A nanobody against a SpoVG family protein

The starting design was a 119-residue nanobody, modelled with all three CDR loops against a SpoVG family protein from an Elusimicrobiota bacterium. All structures and effects described here came from computation, not experiment.

The target sequence: MERQKDMLGLETKVRVLREPMAFGSAHLLGFAELVIGGAFVIRDIRILKVGKDGGEAVFVAFPSRRWNGKGEEKKFYDVAFPITAESYRLATASILKAFEEAGAKA

The starting nanobody: QVQLVESGGGLVQAGGSLRLSCAASGSIIYINQMGWYRQAPGKQRELVAAINIADSTKYADSVKGRFTISRDNAKNTVYLQMNSLKPGDTAVYYCNLWEFRHSGTYDYWGQGTQVTVSS

Predicted complex (target, then binder):
Amino acid sequence: MERQKDMLGLETKVRVLREPMAFGSAHLLGFAELVIGGAFVIRDIRILKVGKDGGEAVFVAFPSRRWNGKGEEKKFYDVAFPITAESYRLATASILKAFEEAGAKA
Amino acid sequence: QVQLVESGGGLVQAGGSLRLSCAASGSIIYINQMGWYRQAPGKQRELVAAINIADSTKYADSVKGRFTISRDNAKNTVYLQMNSLKPGDTAVYYCNLWEFRHSGTYDYWGQGTQVTVSS
């Protein structure tokens, strides 16, 4: 039997960029869309490569808005994103697996 | 907000095995990667093994085939099975957790657990 079925009814679609693009201190690798229960879609999910001591890691960045509050550094806050540990894992793992598969076809 | 507690370190003879555990607690929703780093005296901290949320793994060349990282999502715990230990594996082993949220990364580190491999 395959792994546990997706309890949220998630479907993912990934587009891999031909070349990574600079994105602040990270690199943009692609975009994702997440369909929830066949009824809602989250678009403009970014797939980012971020440097770390001893290597790199790939992260899923849900849509965010820049906050320009008085007297503070630039901050971002996510506006459409999973709010439980399980839903975050399911959505993010699904996107990353789809990203890895799309890259493997190249 | 996130606390990491390592266990399982100790003294072992060369050729032996140890299993490290790292339990994460607190507000832990946005886990993207967990892993183990190590640091011997006078050396830079180096990645040993990492596992991301999609279960992709990475290993330092020096430990490939001997160490295995695994994760238990229900317990928010990561394990490092260390087999065929060598004196060169002697180091403090640190658990690391990397979150990504609000377009930013957040690192958390455990206190470290000593692994000493004697000949």
């Amino acid at each position: 039997m395959e792994r546990q079925k997706d309890m949220l009814g998630l479907e993912t679609k990934v587009r891999v960029l031909r070349e990574p693009m600079a994105f602040g201190s990270a690199h943009l690798l692609g975009f994702a869309e997440l369909v929830i229960g066949g009824a809602f879609v989250i678009r403009d999910i970014r797939i980012l490569k971020v440097g770390k001591d001893g290597g790199e890691a790939v992260f899923v960045a849900f849509p965010s808005r820049r906050w320009n509050g008085k007297g503070e550094e630039k901050k971002f806050y996510d506006v459409a994103f999973p709010i439980t540990a399980e839903s975050y894992r399911l959505a993010t793992a699904s996107i990353l697996k789809a990203f890895e598969e799309a890259g493997a076809k190249a | 907000q996130v606390q990491l507690v390592e266990s399982g370190g100790g003294l072992v003879q060369a050729g032996g095995s140890l299993r490290l555990s790292c339990a994460a607690s607190g507000s832990i929703i946005y886990i993207n990667q967990m892993g183990w780093y190590r640091q011997a005296p006078g050396k830079q901290r180096e990645l040993v093994a990492a596992i991301n949320i999609a279960d992709s793994t990475k290993y330092a060349d020096s430990v490939k085939g001997r160490f295995t990282i695994s994760r238990d999502n229900a317990k928010n715990t990561v394990y490092l099975q260390m087999n065929s230990l060598k004196p060169g594996d002697t180091a403090v082993y640190y658990c690391n957790l990397w979150e990504f949220r609000h377009s930013g990364t957040y690192d958390y580190w455990g206190q470290g657990t000593q692994v000493t491999v004697s000949s």

Numbering runs sequentially along each chain, without an antibody scheme. CDR1 and CDR2 lay mainly against a target helix bearing Y88, T92 and E100, while CDR3 covered the strands around target F59 and reached D78. Each variant was built on the template, meaning the best design so far, and compared with it.

We began with A54G+W98M. Binder A54 rested on the helix at target L96 and K97, and W98 lay over target K52, A57 and F59. In summary, the prediction was a large setback. Glycine only grazed the helix, and methionine lost A57. Both mutations removed nonpolar surface, and either could have been responsible.

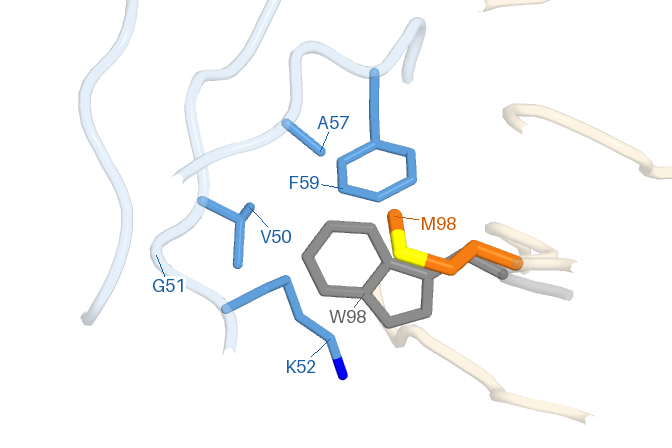
W98M near target K52, A57 and F59, with the old side chain gray, the new one orange and target residues blue. Only one of the repeated predictions is pictured each time, with dashes for its possible hydrogen bonds; only those that persist from model to model count as bonds in the text.

Next came N32F+I53E. Binder N32 touched target F59 and hydrogen-bonded to Y88, while I53 sat against target Y88, R89 and T92. The takeaway was that predicted binding deteriorated sharply. The variant could not be placed reliably, so its contacts were unknown. A bulky ring replacing a hydrogen-bonding group, or a charge on a largely nonpolar patch, may have been the trouble.

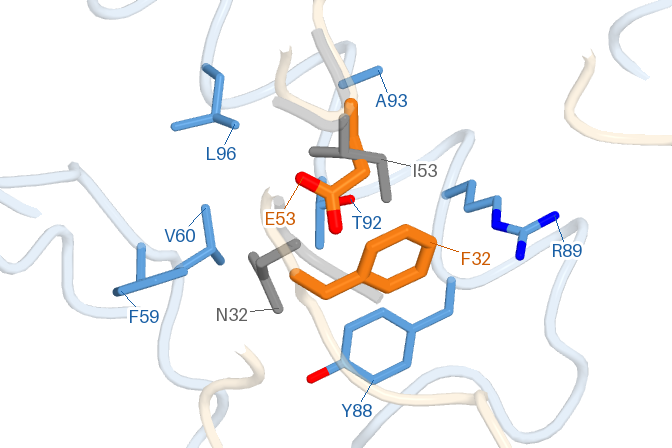
N32F+I53E with target F59, Y88, R89 and T92.

In I29F+F100W, binder I29 had touched target T84, and F100 had covered target L48, F59, V60 and A61. The computed call was no difference. F29 spread across target I83 through A85 and Y88, and W100 traded V60 for V50. However, CDR3 lost its hydrogen bonds to target D78 and S64, perhaps cancelling any gain.

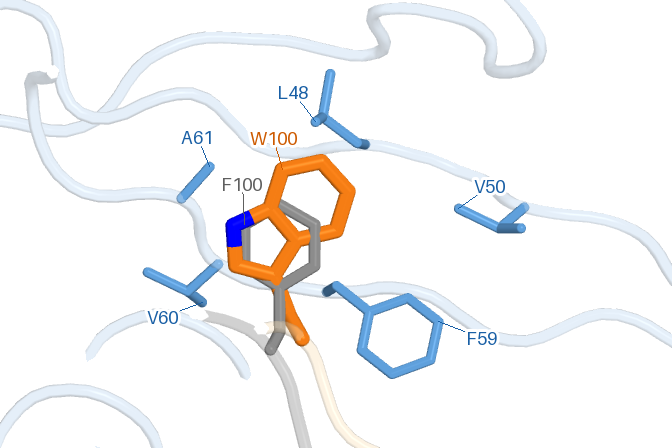
F100W with target L48, V50, F59, V60 and A61.

I29S+I53V+A54G shortened binder side chains that met target T84 and the helix from Y88 to K97. Carrying these mutations, the modelled complex appeared far less stable than the template's. No trustworthy binding position emerged. Trimming several nonpolar groups at once plausibly left too little grip on the helix.

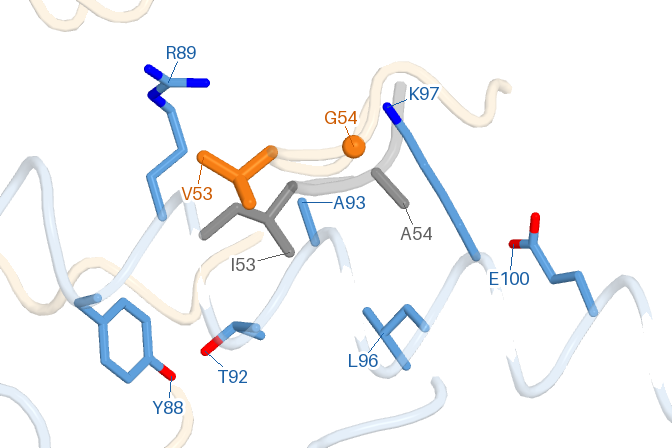
I53V+A54G, laid onto the earlier design's pose, beside target Y88, T92, L96 and K97.

Then we had H102N+G104R. Binder H102 lay against target Y77 and D78, with hydrogen bonds to D78 involving the backbone, whereas G104 had no lasting contact. One would expect this variant to bind more tightly, and it became the template. N102 kept Y77 and the hydrogen bonds, and R104 found no regular partner, so the contacts did not explain the gain.

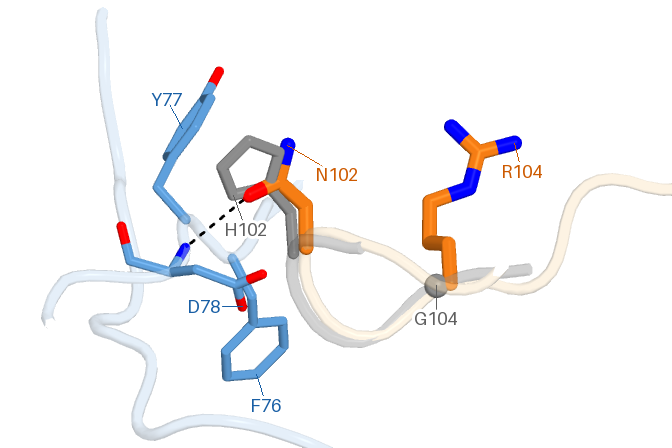
H102N+G104R near target F76, Y77 and D78.

E99G+S103G stayed within CDR3. Binder E99 only brushed target F59, while S103 touched target F76 and hydrogen-bonded to S64. These mutations produced tighter predicted binding and were carried forward. The glycines made little contact themselves, but binder I29 reached target Y88, Y30 bonded to the backbone of target P82, and I53 reached target A93. A more flexible loop may have let the other loops settle against the target.

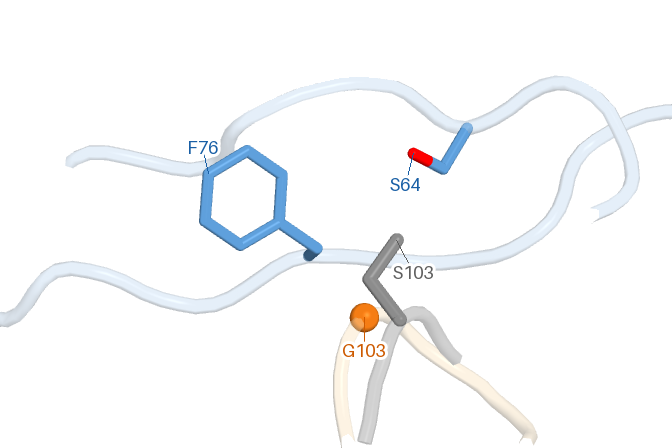
S103G with target S64 and F76.

For I53V+T105G, binder I53 now spanned target Y88, R89, T92 and A93, and T105 rested on target V50 and F59. The pair amounted to a predicted setback. Valine kept only T92 and A93, and glycine lost hold of the strands. Thinner packing at both sites was the likely cause, though their shares could not be separated.

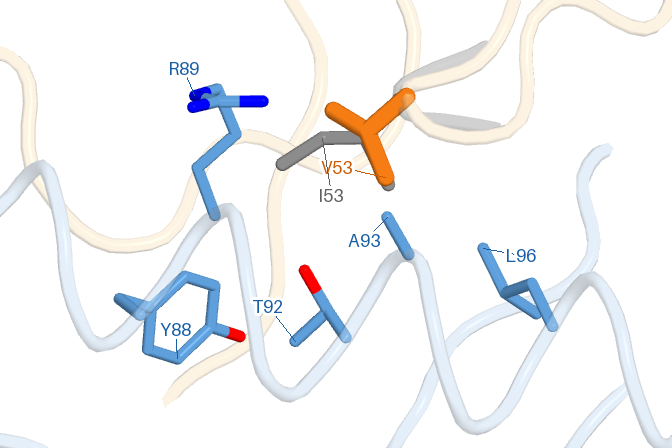
I53V with target Y88, R89, T92 and A93.

S56D+G103N changed a binder serine that hydrogen-bonded to target E100 and a glycine that skimmed target F76 and D78. Here, predicted binding held steady, so the template stayed. D56 put a negative charge near target E100, and binder N52 also lost its bond to that glutamate. N103 settled against target F76, possibly offsetting the repulsion.

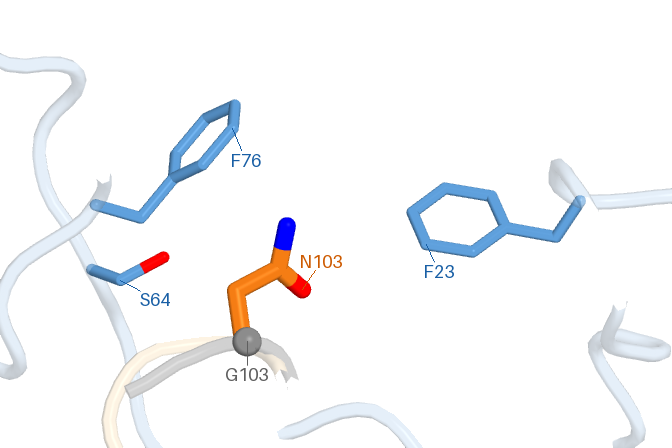
G103N with target F23, S64 and F76.

In Y30A+N32Y+A54G, binder Y30 had engaged target F81, Y88 and the P82 backbone, N32 had met target F59 and Y88, and A54 had touched target L96 and K97. The call from the model was worse. Y32 kept the hydrogen bond to Y88 and added target V60 and T92, but A30 lost F81 and P82, and G54 lost L96. Those losses apparently outweighed the additions. Every variant containing A54G had fallen behind, although it never appeared alone.

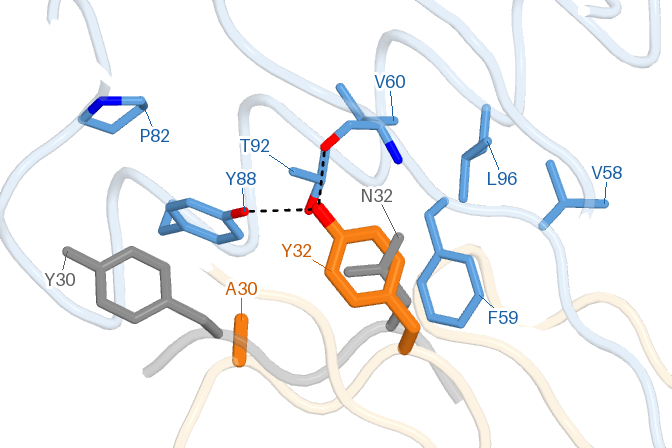
Y30A+N32Y with target F59, V60, P82, Y88 and T92.

G99Y+N102Y replaced binder G99, at the fringe of target F59, and N102, which touched target Y77 and bonded to D78. With these tyrosines, the predicted complex looked much less stable. Y99 gained no real contact, while Y102 lost Y77 and the D78 hydrogen bonds. The rings probably disturbed the loop shape that backbone bonding required.

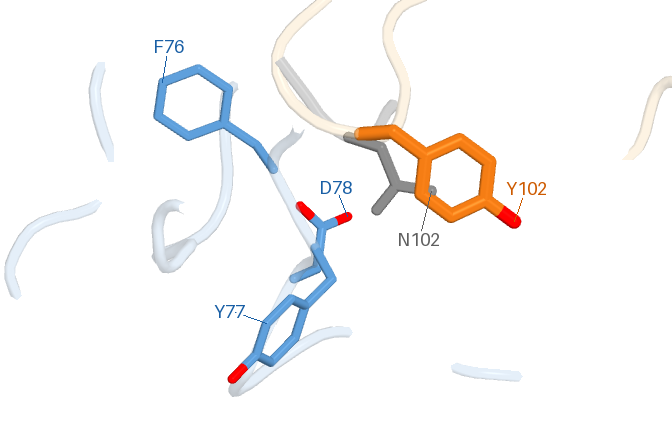
N102Y with target F76, Y77 and D78.

S56H+N102V altered the binder's hydrogen-bonding partners for target E100 and D78. We would expect this variant to bind more weakly than the template. Histidine scarcely reached E100, and valine moved to target F76, leaving Y77 and D78. Losing polar links at both ends of the interface was a plausible explanation.

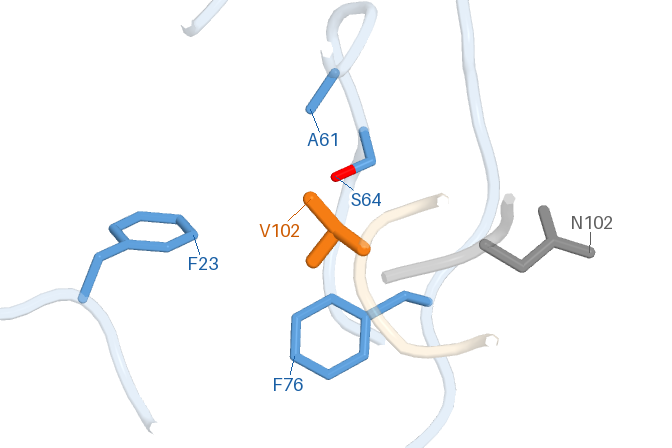
N102V, with the old binder laid onto the new pose, near target F23, S64 and F76.

Next was N32I+I53V+D107E. Binder N32 bonded to target Y88, I53 lay along the helix, and D107 formed a salt bridge with target K52. Together the mutations gave equivalent predicted binding, and the template was retained. I32 kept target F59 but lost the hydrogen bond, while the backbone of binder I31 gained one to Y88. V53 held target Y88, R89 and T92, and E107 preserved the bridge. So valine could serve at 53 in this setting, and even losing the CDR2 bonds to target E100 brought no net penalty.

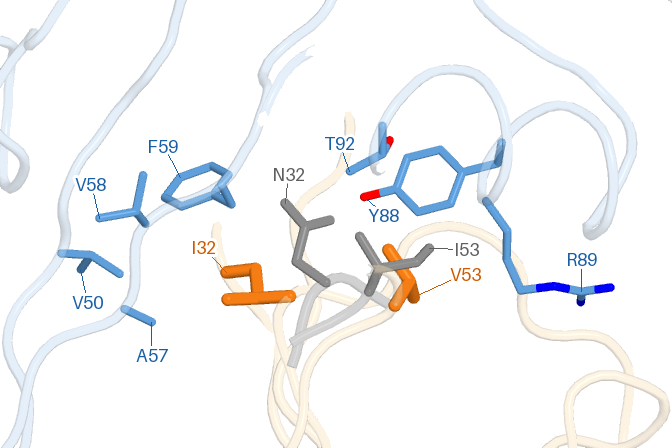
N32I+I53V with target F59, Y88, R89 and T92.

With S56F+G99A+F100V, the original binder residues had respectively bonded to target E100, brushed F59, and covered L48, F59 and A61. The summary was a computed setback. F56 leaned on target K97 and E100 without the hydrogen bond, and A99 contributed no stable contact. V100 touched target F59 and Y88 but gave up L48 and A61, suggesting it was too small for that hydrophobic patch.

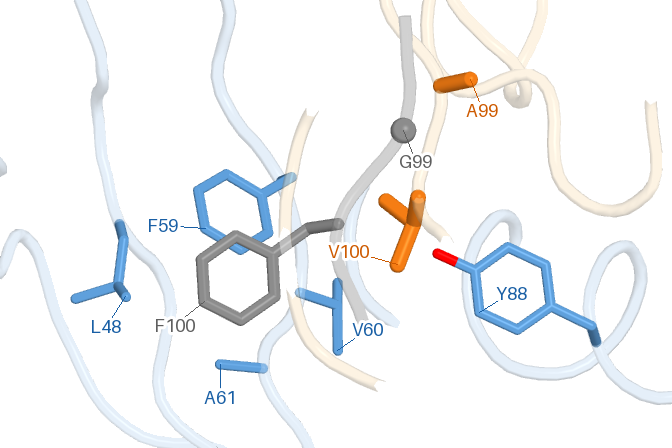
G99A+F100V with target L48, F59, A61 and Y88.

N52D+F100Y+N102T involved binder N52, which bonded to target E100, along with F100 on the hydrophobic patch and N102 at target Y77 and D78. The message was that predicted binding deteriorated. Tyrosine matched phenylalanine's contacts, but threonine kept only part of the bonding to D78. Both D52 and binder S56 were left without bonds to target E100. Charge repulsion there, or the weakened D78 link, could have been to blame.

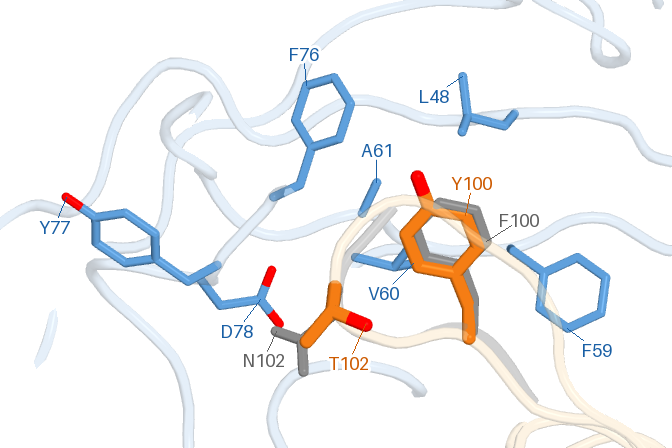
F100Y+N102T with target L48, F59, A61, Y77 and D78.

Then came Y30F+F100W+D107A. Binder Y30 touched target F81 and Y88 and bonded to P82, F100 covered target L48, F59 and A61, and D107 paired with target K52. The predicted call was better, making this the new template. Both new rings kept their predecessors' nonpolar contacts, while the P82 bond and the salt bridge disappeared. Binder Q33 gained target A57 and the E56 backbone, and W98 reached target G55. A closer fit to the strands may have helped, but F100W had earlier been part of a neutral variant, and no single mutation could take the credit.

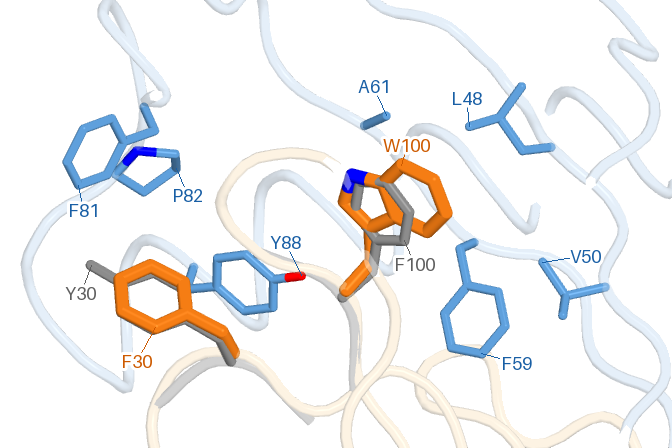
Y30F+F100W with target L48, F59, A61, F81 and Y88.

I53F+T105I enlarged binder I53, on the helix from target Y88 to A93, and T105, on target V50 and F59. So modified, the modelled complex appeared less stable than the template's. I105 added target K52, but F53 lost Y88 and T92, and binder Q33 lost its backbone bond. The rigid ring may have fitted the helix less well than a branched aliphatic chain.

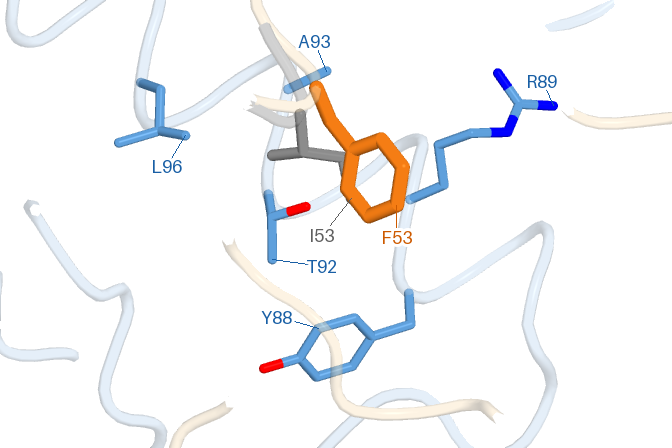
I53F with target Y88, R89, T92 and A93.

In S56R+K58D, binder S56 had bonded to target E100, and K58 to the backbone of target E56. One would expect far weaker binding from this variant. R56 did form a salt bridge with E100, but D58 lost contact, and binder N102 slipped off target Y77. Aspartate could not donate lysine's hydrogen bond and may have been repelled by E56, a possible reason the new bridge was not enough.

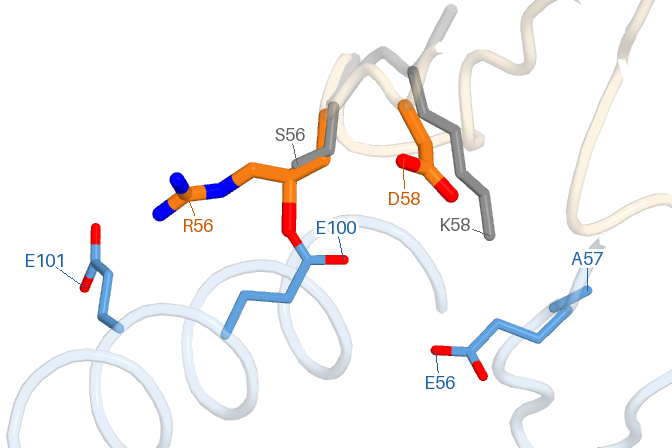
S56R+K58D with target E56, A57, E100 and E101.

I31Y+S56Y+T105I changed binder I31, which grazed target Y88, S56, which bonded to target E100, and T105, on target V50 and F59. The combination produced looser predicted binding. Y31 remained peripheral, Y56 touched E100 without a hydrogen bond, and I105 exchanged V50 for K52. Binder Q33 and N52 also lost their hydrogen bonds, so added bulk seemed to displace polar contacts.

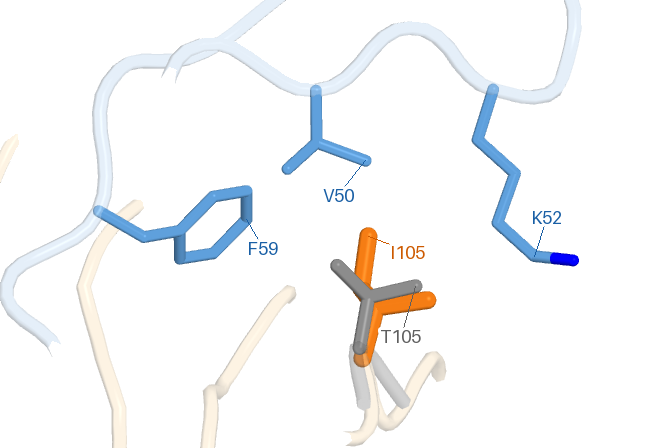
T105I with target V50, K52 and F59.

The best design overall therefore carried Y30F+E99G+F100W+H102N+S103G+G104R+D107A. Its interface was modelled with confidence, and it was predicted to bind far better than the starting nanobody.

The final sequence: QVQLVESGGGLVQAGGSLRLSCAASGSIIFINQMGWYRQAPGKQRELVAAINIADSTKYADSVKGRFTISRDNAKNTVYLQMNSLKPGDTAVYYCNLWGWRNGRTYAYWGQGTQVTVSS

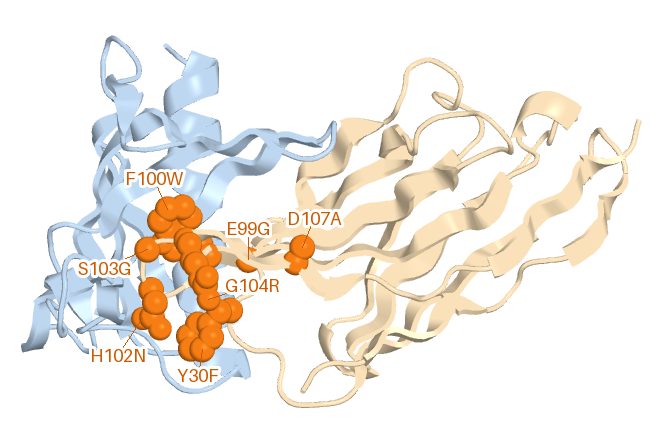
The final complex, with the target pale blue, the binder pale orange and side chains that differ from the start as orange spheres.

So what did the predictions favor against this target? On the strands, they favored large aromatics at binder 98 and 100, covering target F59 and its neighbors, with threonine at 105. On the helix side, they favored an aromatic at binder 30 against target F81 and Y88, a branched aliphatic residue at 53, and alanine at 54. Around these sat the binder's polar contacts: N32 to target Y88, Q33 and K58 to the target E56 backbone, and the small N52 and S56 to target E100. At target D78, the best design used binder N102 for hydrogen bonding and R101 for a salt bridge, with glycines nearby at 99 and 103. The salt bridge to target K52 was dispensable.

The predictions argued against shrinking several nonpolar contacts together, placing bulky residues at binder 56, putting acids at 52, 53 or 58, and disrupting the backbone bonding at 102. Because the mutations always came in groups, these preferences remained inferences about combinations.